The target is a single-stranded DNA binding protein (Ssb-like OB fold domain-containing protein) from Dinophyceae, possibly just one domain of it.

Target sequence: MASQSSTFVKVASIRPDSVHVNAIVKVLSCEAKLQCFVEGGDLSNASRFSRLVVGDETGTVMLQIGIQHHKLCDPGATVVLRGAHVETFCGQIRLGLGRWGRLTPVEDAAFVPNTSNDISAVDYALVAT

Starting antibody Fv, with heavy (H:) and light (L:) chains each numbered sequentially: VH: EVQLQQSGAELVKPGASVKLSCTASGFDVTDYYIHWVKQRPEKGLEWIGRIYSLLGTIKYDPKFQDKATITADTSSNTAYLQLSSLTSEDTAVYYCAGSEELYLEYWGQGTTLTVSS VL: DIQMTQSPASLSASVGETVTITCRASGNIDGFLAWYQQKQGKSPQLLVYNADFLADGVPSRFSGSGSGTQYSLKINSLQPEDFGSYYCQHSYTYPWTFGGGTKLEIK

Backbone model:
């Protein structure tokens, strides 16, 4: 596999069909969550995750990550996302890391997140018509 | 598989300089922080500093700031630790270690540096 | 700078015993604490990150705990392969610092 420079994108350019998203973003909010899967109501299938809003100067997007990363999520922190994937739920997008995605905390970036463009609030089922 | 391969043992005279290397395989050196850690037998582990070559940022422990210089060469996938004005206090094993988050996930095998007159 | 005080400095125990190693930080480190194991002549290896998460492949007999300034590593039912040195390390602020280490020896 040939090594390539990572191609980084801005939040506003992320679309439902985006793959392997690399971005430098700031954390706006972070909340630990518990997800229960209903298969006979067995709580042994519960999983913990963190739900974040992250952004750059072009917009914001929802990000869900495993709970083991929760300590990196303080509002104001800057993180590098590598290999994030796009998930669609009810016509709206969010990012996830999955097996292959990575999150690396870095020194604060100078940009200010653009909270006026929440790409997770867009209903892509209506746009894709 | 992530691996960090360090350069071989060094025997140097006081007052000299030495440059230790840490070559990454199985990953791009820009994907990780590369840290340097000093270990003397009776003193345990000391964090020297680290480089994040994607963004070109470097941090040092203040007590090493005039002793150590950390660099990276992305084309050879290698990080370096240069130690100057060597004294017997610099005799140690030096590790490089990689991190994605805030803990040292991958460790090189260590390089023994002996400073002897 | 935040200093880590690790105790005990050395510990003798038998296979099958349960031991606890502690680290005290000189200031709040908010759970940004890792534990490493170093066997004789080898590099350190990560055991626990973020105070209480086990690294991949680490047996469940290891557990980390703590918050604020006080942290512990517990090893249940010691095995022969668990003997060696253990270090804590904070990553809350720069510089990162290690505890002084605990040498765990077989009795």
């Amino acid at each position: 596999m040939a090594s390539q420079s990572s191609t980084f994108v801005k939040v506003a350019s992320i679309r439902p069909d985006s793959v392997h998203v690399n971005a430098i973003v700031k954390v706006l909010s972070c909340e630990a969550k518990l997800q229960c899967f209903v298969e006979g109501g067995d709580l042994s299938n519960a999983s913990r995750f963190s739900r974040l809003v992250v952004g750059d100067e072009t917009g914001t997007v929802m990000l869900q990550i495993g709970i083991q990363h929760h300590k990196l999520c303080d509002p104001g922190a800057t993180v590098v996302l590598r290999g994030a994937h796009v998930e669609t739920f009810c016509g709206q997008i969010r990012l996830g890391l999955g097996r292959w995605g990575r999150l690396t905390p870095v020194e604060d970036a100078a940009f200010v997140p653009n909270t006026s463009n929440d790409i997770s609030a867009v209903d892509y089922a209506l746009v894709a018509t | 598989e992530v691996q960090l391969q360090q350069s071989g043992a060094e025997l140097v005279k006081p007052g000299a300089s030495v440059k230790l290397s840490c070559t990454a395989s199985g990953f791009d050196v820009t994907d990780y922080y590369i840290h340097w850690v000093k270990q003397r037998p009776e003193k345990g582990l000391e964090w020297i500093g680290r480089i994040y070559s994607l963004l070109g940022t470097i941090k040092y422990d203040p007590k090493f700031q005039d002793k150590a210089t950390i660099t990276a060469d992305t084309s050879s996938n290698t990080a370096y630790l240069q130690l100057s004005s060597l004294t017997s206090e610099d005799t140690a094993v030096y590790y490089c270690a990689g991190s994605e988050e805030l803990y040292l996930e991958y460790w090189g095998q260590g390089t023994t540096l002996t400073v002897s007159s | 700078d935040i200093q880590m005080t690790q105790s005990p400095a050395s510990l003798s125990a038998s296979v099958g015993e349960t031991v606890t190693i502690t680290c005290r930080a000189s200031g709040n480190i908010d759970g940004f604490l890792a534990w490493y194991q170093q066997k004789q002549g080898k590099s350190p290896q990560l055991l626990v990150y973020n105070a209480d998460f086990l690294a991949d492949g680490v047996p469940s007999r290891f557990s980390g705990s703590g918050s604020g300034t006080q942290y512990s590593l517990k090893i249940n039912s010691l095995q022969p392969e668990d003997f060696g040195s253990y270090y804590c390390q904070h990553s809350y602020t720069y510089p990162w610092t290690f505890g002084g280490g605990t040498k765990l020896e077989i009795k």

All structures and binding outcomes here are computational predictions, not measured results.

What happens when H:E101Y puts an aromatic ring into CDR-H3? The mutant is far inferior to the starting design by the score. H:Glu101 hydrogen-bonds to target His69 and lies against both that residue and Leu72. Tyrosine leaves the model without a reliable pose, so losing that bond is only a possible explanation.

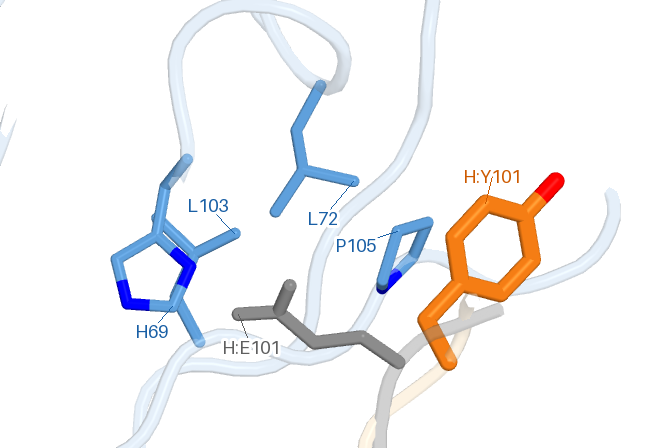
H:E101Y near target His69, Leu72, Leu103 and Pro105, with the old side chain gray, the new one orange and target residues blue. Only one of the repeated predictions is pictured each time, with dashes for its possible hydrogen bonds; the text goes by what most predictions agree on, which may be fewer bonds.

How does the neighboring replacement H:E100L fare? It is superior by the score and becomes the best design so far. Leucine gives up the glutamate's salt bridge to target Arg102 but still rests against that arginine and keeps the backbone hydrogen bond to target Thr104. Elsewhere, H:Asp31 settles against target Arg82, and H:Lys59 gains a salt bridge to Glu107. Nonpolar contact may suit this spot better than a charge that is costly to strip of water.

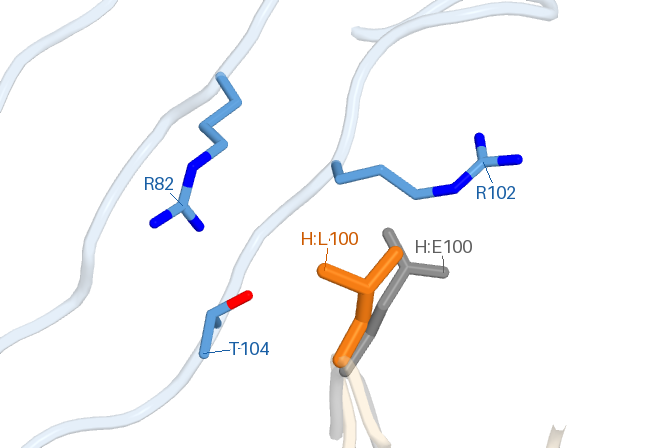
H:E100L with target Arg82, Arg102 and Thr104.

With H:Leu100 carried forward, what does L:Y49S do? By the score, it is inferior to the best design so far. L:Tyr49, a framework residue, leans on Gln68 in a target loop. Serine keeps a hydroxyl but makes no lasting contact, apparently because it is too short.

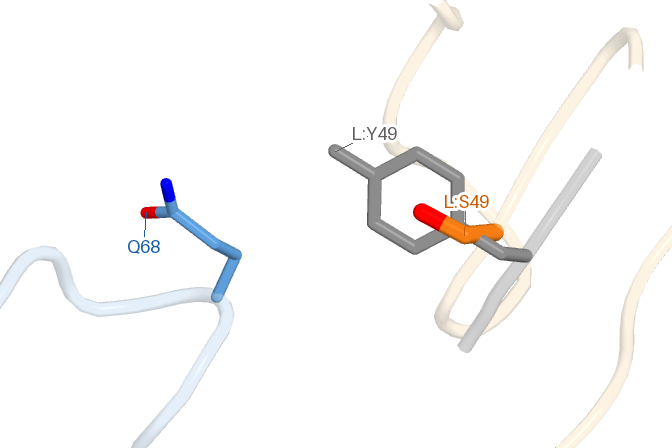
L:Y49S with target Gln68.

Does exchanging one positive side chain for another, H:K59R in CDR-H2, matter? The mutant is about level with the best design so far, and lysine stays. Both residues form a salt bridge with target Glu107, so this exchange seems to preserve what the site uses.

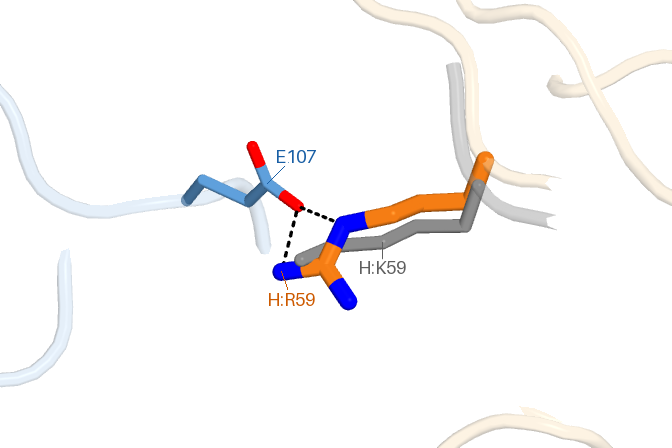
H:K59R with target Glu107.

What follows from H:Y52A, also in CDR-H2? The score rates this mutant far inferior. H:Tyr52 covers target Val80, Thr104 and Val106 and hydrogen-bonds to Arg82. With alanine, the model cannot place the antibody with confidence. A methyl group presumably leaves too much of that surface uncovered.

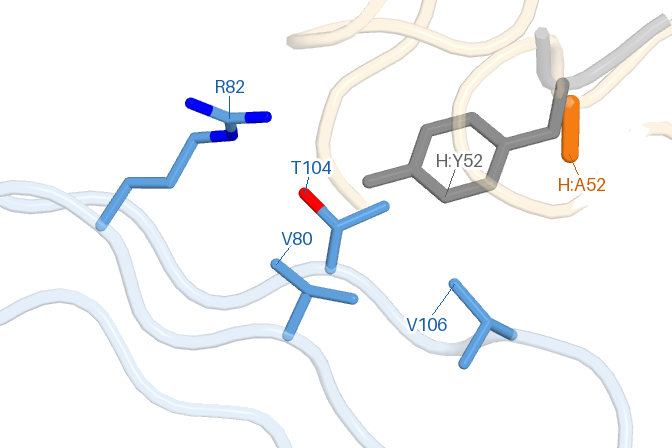
H:Y52A with target Val80, Arg82, Thr104 and Val106.

What is the effect of H:L102Y in CDR-H3? This mutant is far superior by the score and takes over as the best design so far. Leucine at this stage touches only target Pro105, whereas tyrosine also reaches Lys71 and Leu72 in the target helix. The broad ring seems to bridge helix and strand, more than offsetting the loss of the salt bridge between H:Arg50 and target Glu107.

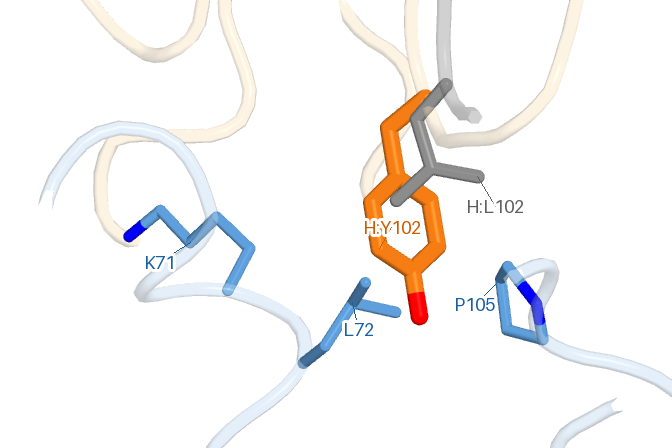
H:L102Y with target Lys71, Leu72 and Pro105.

In the design carrying H:Leu100 and H:Tyr102, how does H:E101L compare? It proves far inferior by the score. Leucine contacts target His69 and Leu72 but cannot make the glutamate's hydrogen bond to His69. Salt bridges gained from H:Asp31 to target Arg102 and from H:Arg50 to Glu107 do not compensate. Together with the tyrosine result, this suggests that the position needs glutamate's carboxylate.

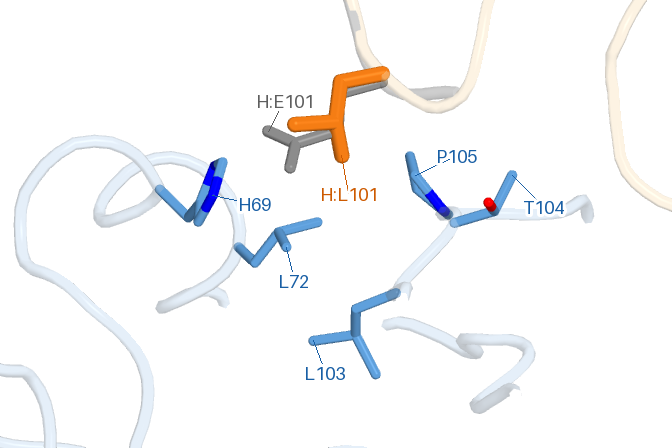
H:E101L with target His69, Leu72, Leu103, Thr104 and Pro105.

What comes of a different ring in CDR-H2, H:Y52H? The mutant is inferior by the score. In the best design so far, tyrosine lies across target Thr104 and Val106, while histidine retains only Val106. H:Thr30 also loses its backbone hydrogen bond to target Arg82, although H:Arg50 and H:Glu101 gain contacts. The smaller, more polar ring appears to be a partial substitute.

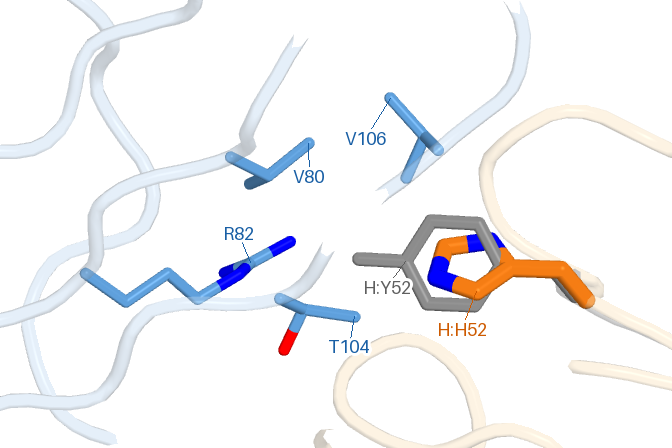
H:Y52H with target Val80, Arg82, Thr104 and Val106.

How does the design respond to H:Y33G in CDR-H1? By the score, the result is far inferior. H:Tyr33 sits against target Thr104 and hydrogen-bonds to the backbone of Pro105. Glycine does neither, and H:Tyr102 loses touch with target Leu72, so the ring may also support nearby contacts. Added interactions with target Glu107 do not make up the difference.

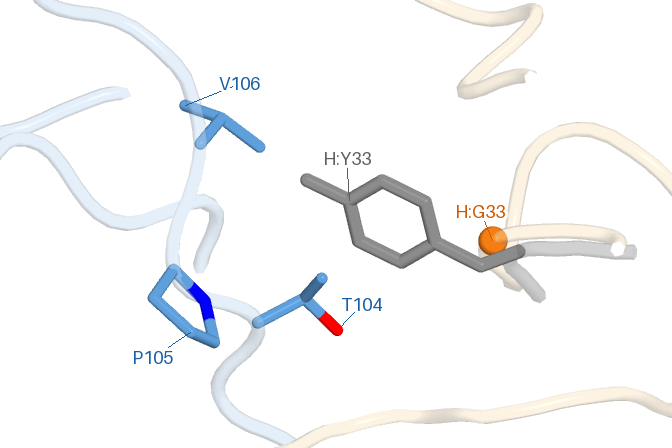
H:Y33G with target Thr104, Pro105 and Val106.

Does adding a hydroxyl in CDR-L1 through L:F32Y change anything? The score barely separates the two designs, so phenylalanine is retained. Either ring lies against target Lys71, whose long side chain offers nonpolar surface. The hydroxyl finds no evident partner, and a salt bridge gained between H:Asp31 and target Arg102 brings no clear benefit.

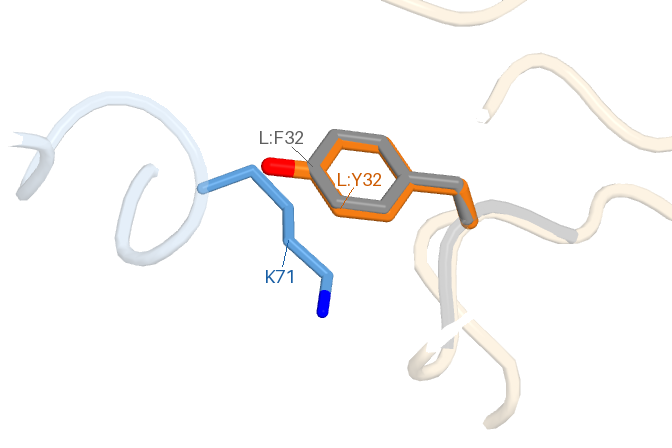
L:F32Y with target Lys71.

What about a branched aliphatic side chain in CDR-H2, H:Y52I? This replacement is far inferior by the score. Isoleucine only grazes target Thr104 and Val106, and the bond from H:Thr30 to target Arg82 disappears, while H:Asp31 and H:Arg50 gain salt bridges. Since histidine costs less than isoleucine or alanine, a flat ring seems more important here than hydrophobicity alone.

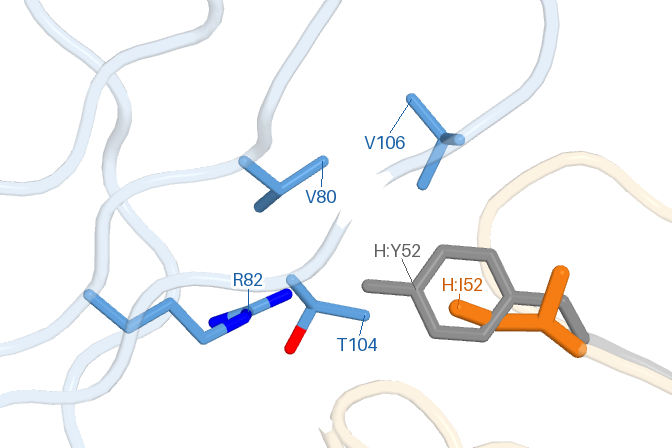
H:Y52I with target Val80, Arg82, Thr104 and Val106.

How does an isomer perform in the same loop, with H:L54I? The score marks it as inferior. Leucine nestles against target Phe8 and Val80, whereas isoleucine merely brushes Phe8 and Arg82. The H:Thr30 bond to target Arg82 and the H:Thr57 contact with Glu107 are lost too. Branching closer to the backbone probably fits this hydrophobic patch less well.

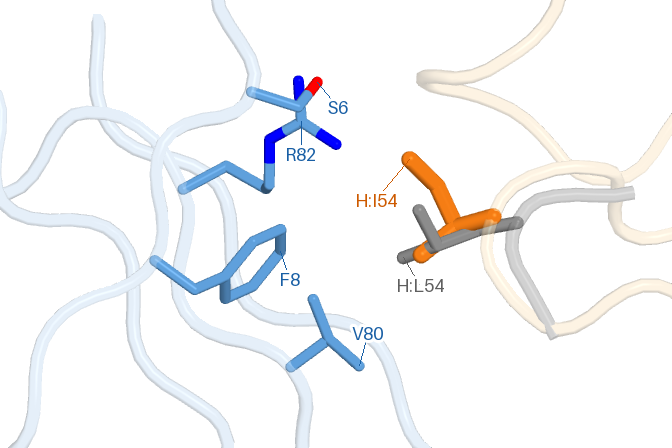
H:L54I with target Ser6, Phe8, Val80 and Arg82.

What does reversing a charge in CDR-H1 with H:D31K achieve? The mutant comes out inferior by the score. Aspartate both touches target Arg82 and forms a salt bridge with it. Lysine keeps the contact but puts one positive charge beside another, a likely reason for the decline.

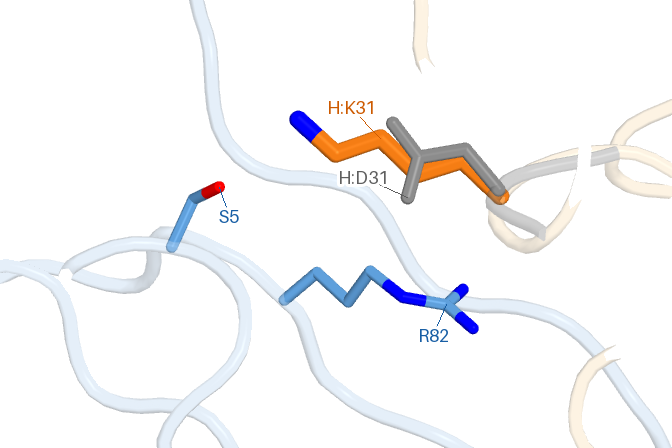
H:D31K with target Ser5 and Arg82.

Where does H:Y102E in CDR-H3 leave the design? It is far inferior by the score. Tyrosine spans target Lys71, Leu72 and Pro105, but glutamate makes only glancing contact with the latter two and no salt bridge to the lysine. H:Arg50 regains its pairing with target Glu107, yet this patch apparently favors a broad, largely nonpolar side chain.

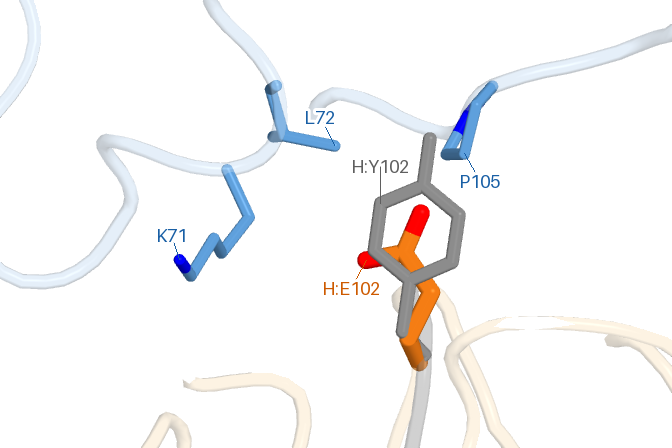
H:Y102E with target Lys71, Leu72 and Pro105.

How does a flexible side chain do in CDR-H1, with H:Y33M? By the score, this mutant is inferior. Methionine skims target Thr104, Pro105 and Val106 and lacks tyrosine's hydrogen bond to the Pro105 backbone. At target Glu107, H:Arg50 gains a salt bridge and H:Thr57 loses contact. The penalty is smaller than with glycine, suggesting that bulk recovers part of tyrosine's contribution.

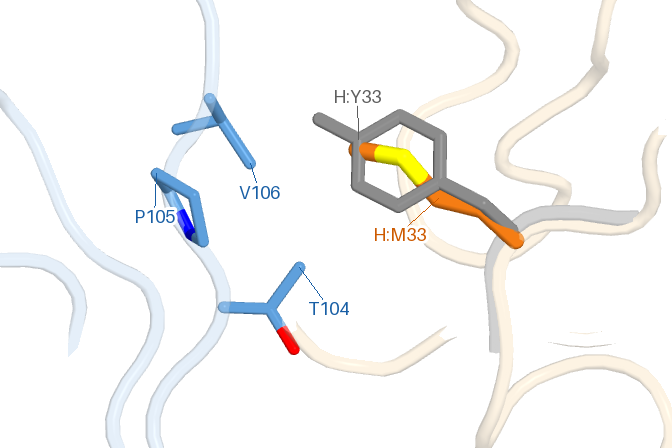
H:Y33M with target Thr104, Pro105 and Val106.

What results from placing an amide in the framework with L:Y49Q? The score finds it inferior to the best design so far. Glutamine trades the ring's contact with target Gln68 for a hydrogen bond to that residue's backbone. L:Phe53 loses contact with target His70, while H:Glu101 gains contact with His69. As with serine, a polar group seems unable to stand in for the aromatic surface.

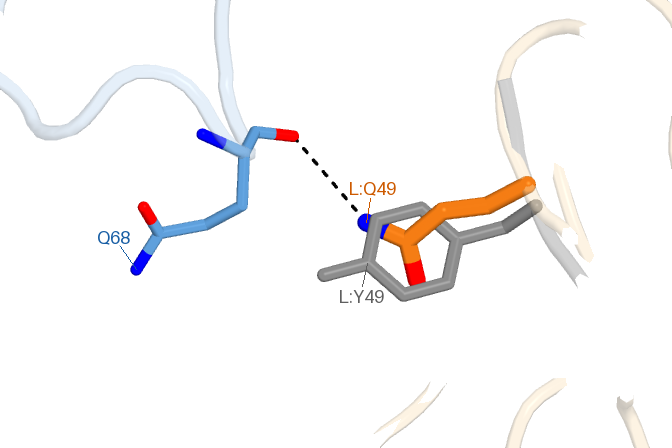
L:Y49Q with target Gln68.

The best design overall carries H:E100L and H:L102Y. It is far superior to the start by the score, and its interface is predicted with confidence.

Final sequence: VH: EVQLQQSGAELVKPGASVKLSCTASGFDVTDYYIHWVKQRPEKGLEWIGRIYSLLGTIKYDPKFQDKATITADTSSNTAYLQLSSLTSEDTAVYYCAGSLEYYLEYWGQGTTLTVSS VL: DIQMTQSPASLSASVGETVTITCRASGNIDGFLAWYQQKQGKSPQLLVYNADFLADGVPSRFSGSGSGTQYSLKINSLQPEDFGSYYCQHSYTYPWTFGGGTKLEIK

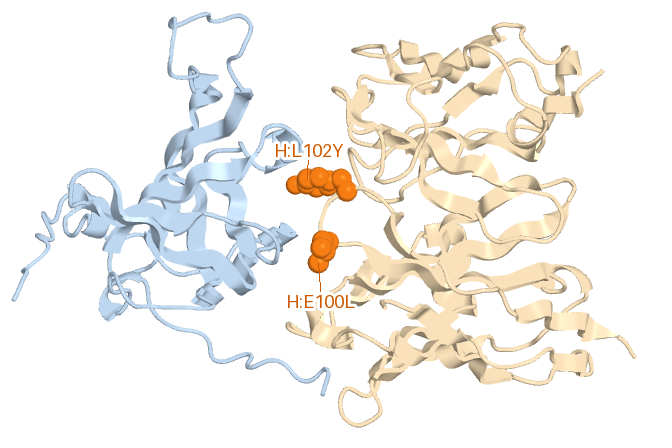
The final complex, with the target pale blue, the binder pale orange and side chains that differ from the start as orange spheres.

The predictions favor aromatic rings over the target's stretch from Thr104 to Val106 and the nearby helix. H:Tyr33 combines contact with a backbone hydrogen bond, H:Tyr52 covers target Thr104 and Val106, and H:Tyr102 links target Pro105 to Lys71 and Leu72. On the light chain, L:Tyr49 suits target Gln68, and either phenylalanine or tyrosine at L:32 suits Lys71. Leucine is favored at H:54, against target Phe8 and Val80, and at H:100, against Arg102.

Charge is favored at particular sites: H:Glu101 for target His69, H:Asp31 for Arg82, and lysine or arginine at H:59 for Glu107. The predictions argue against swapping the interface tyrosines for smaller or nonaromatic residues, putting isoleucine at H:54 or a positive charge at H:31, and exchanging H:Glu101 for a hydrophobic side chain. Extra salt bridges elsewhere are not expected to repay those losses.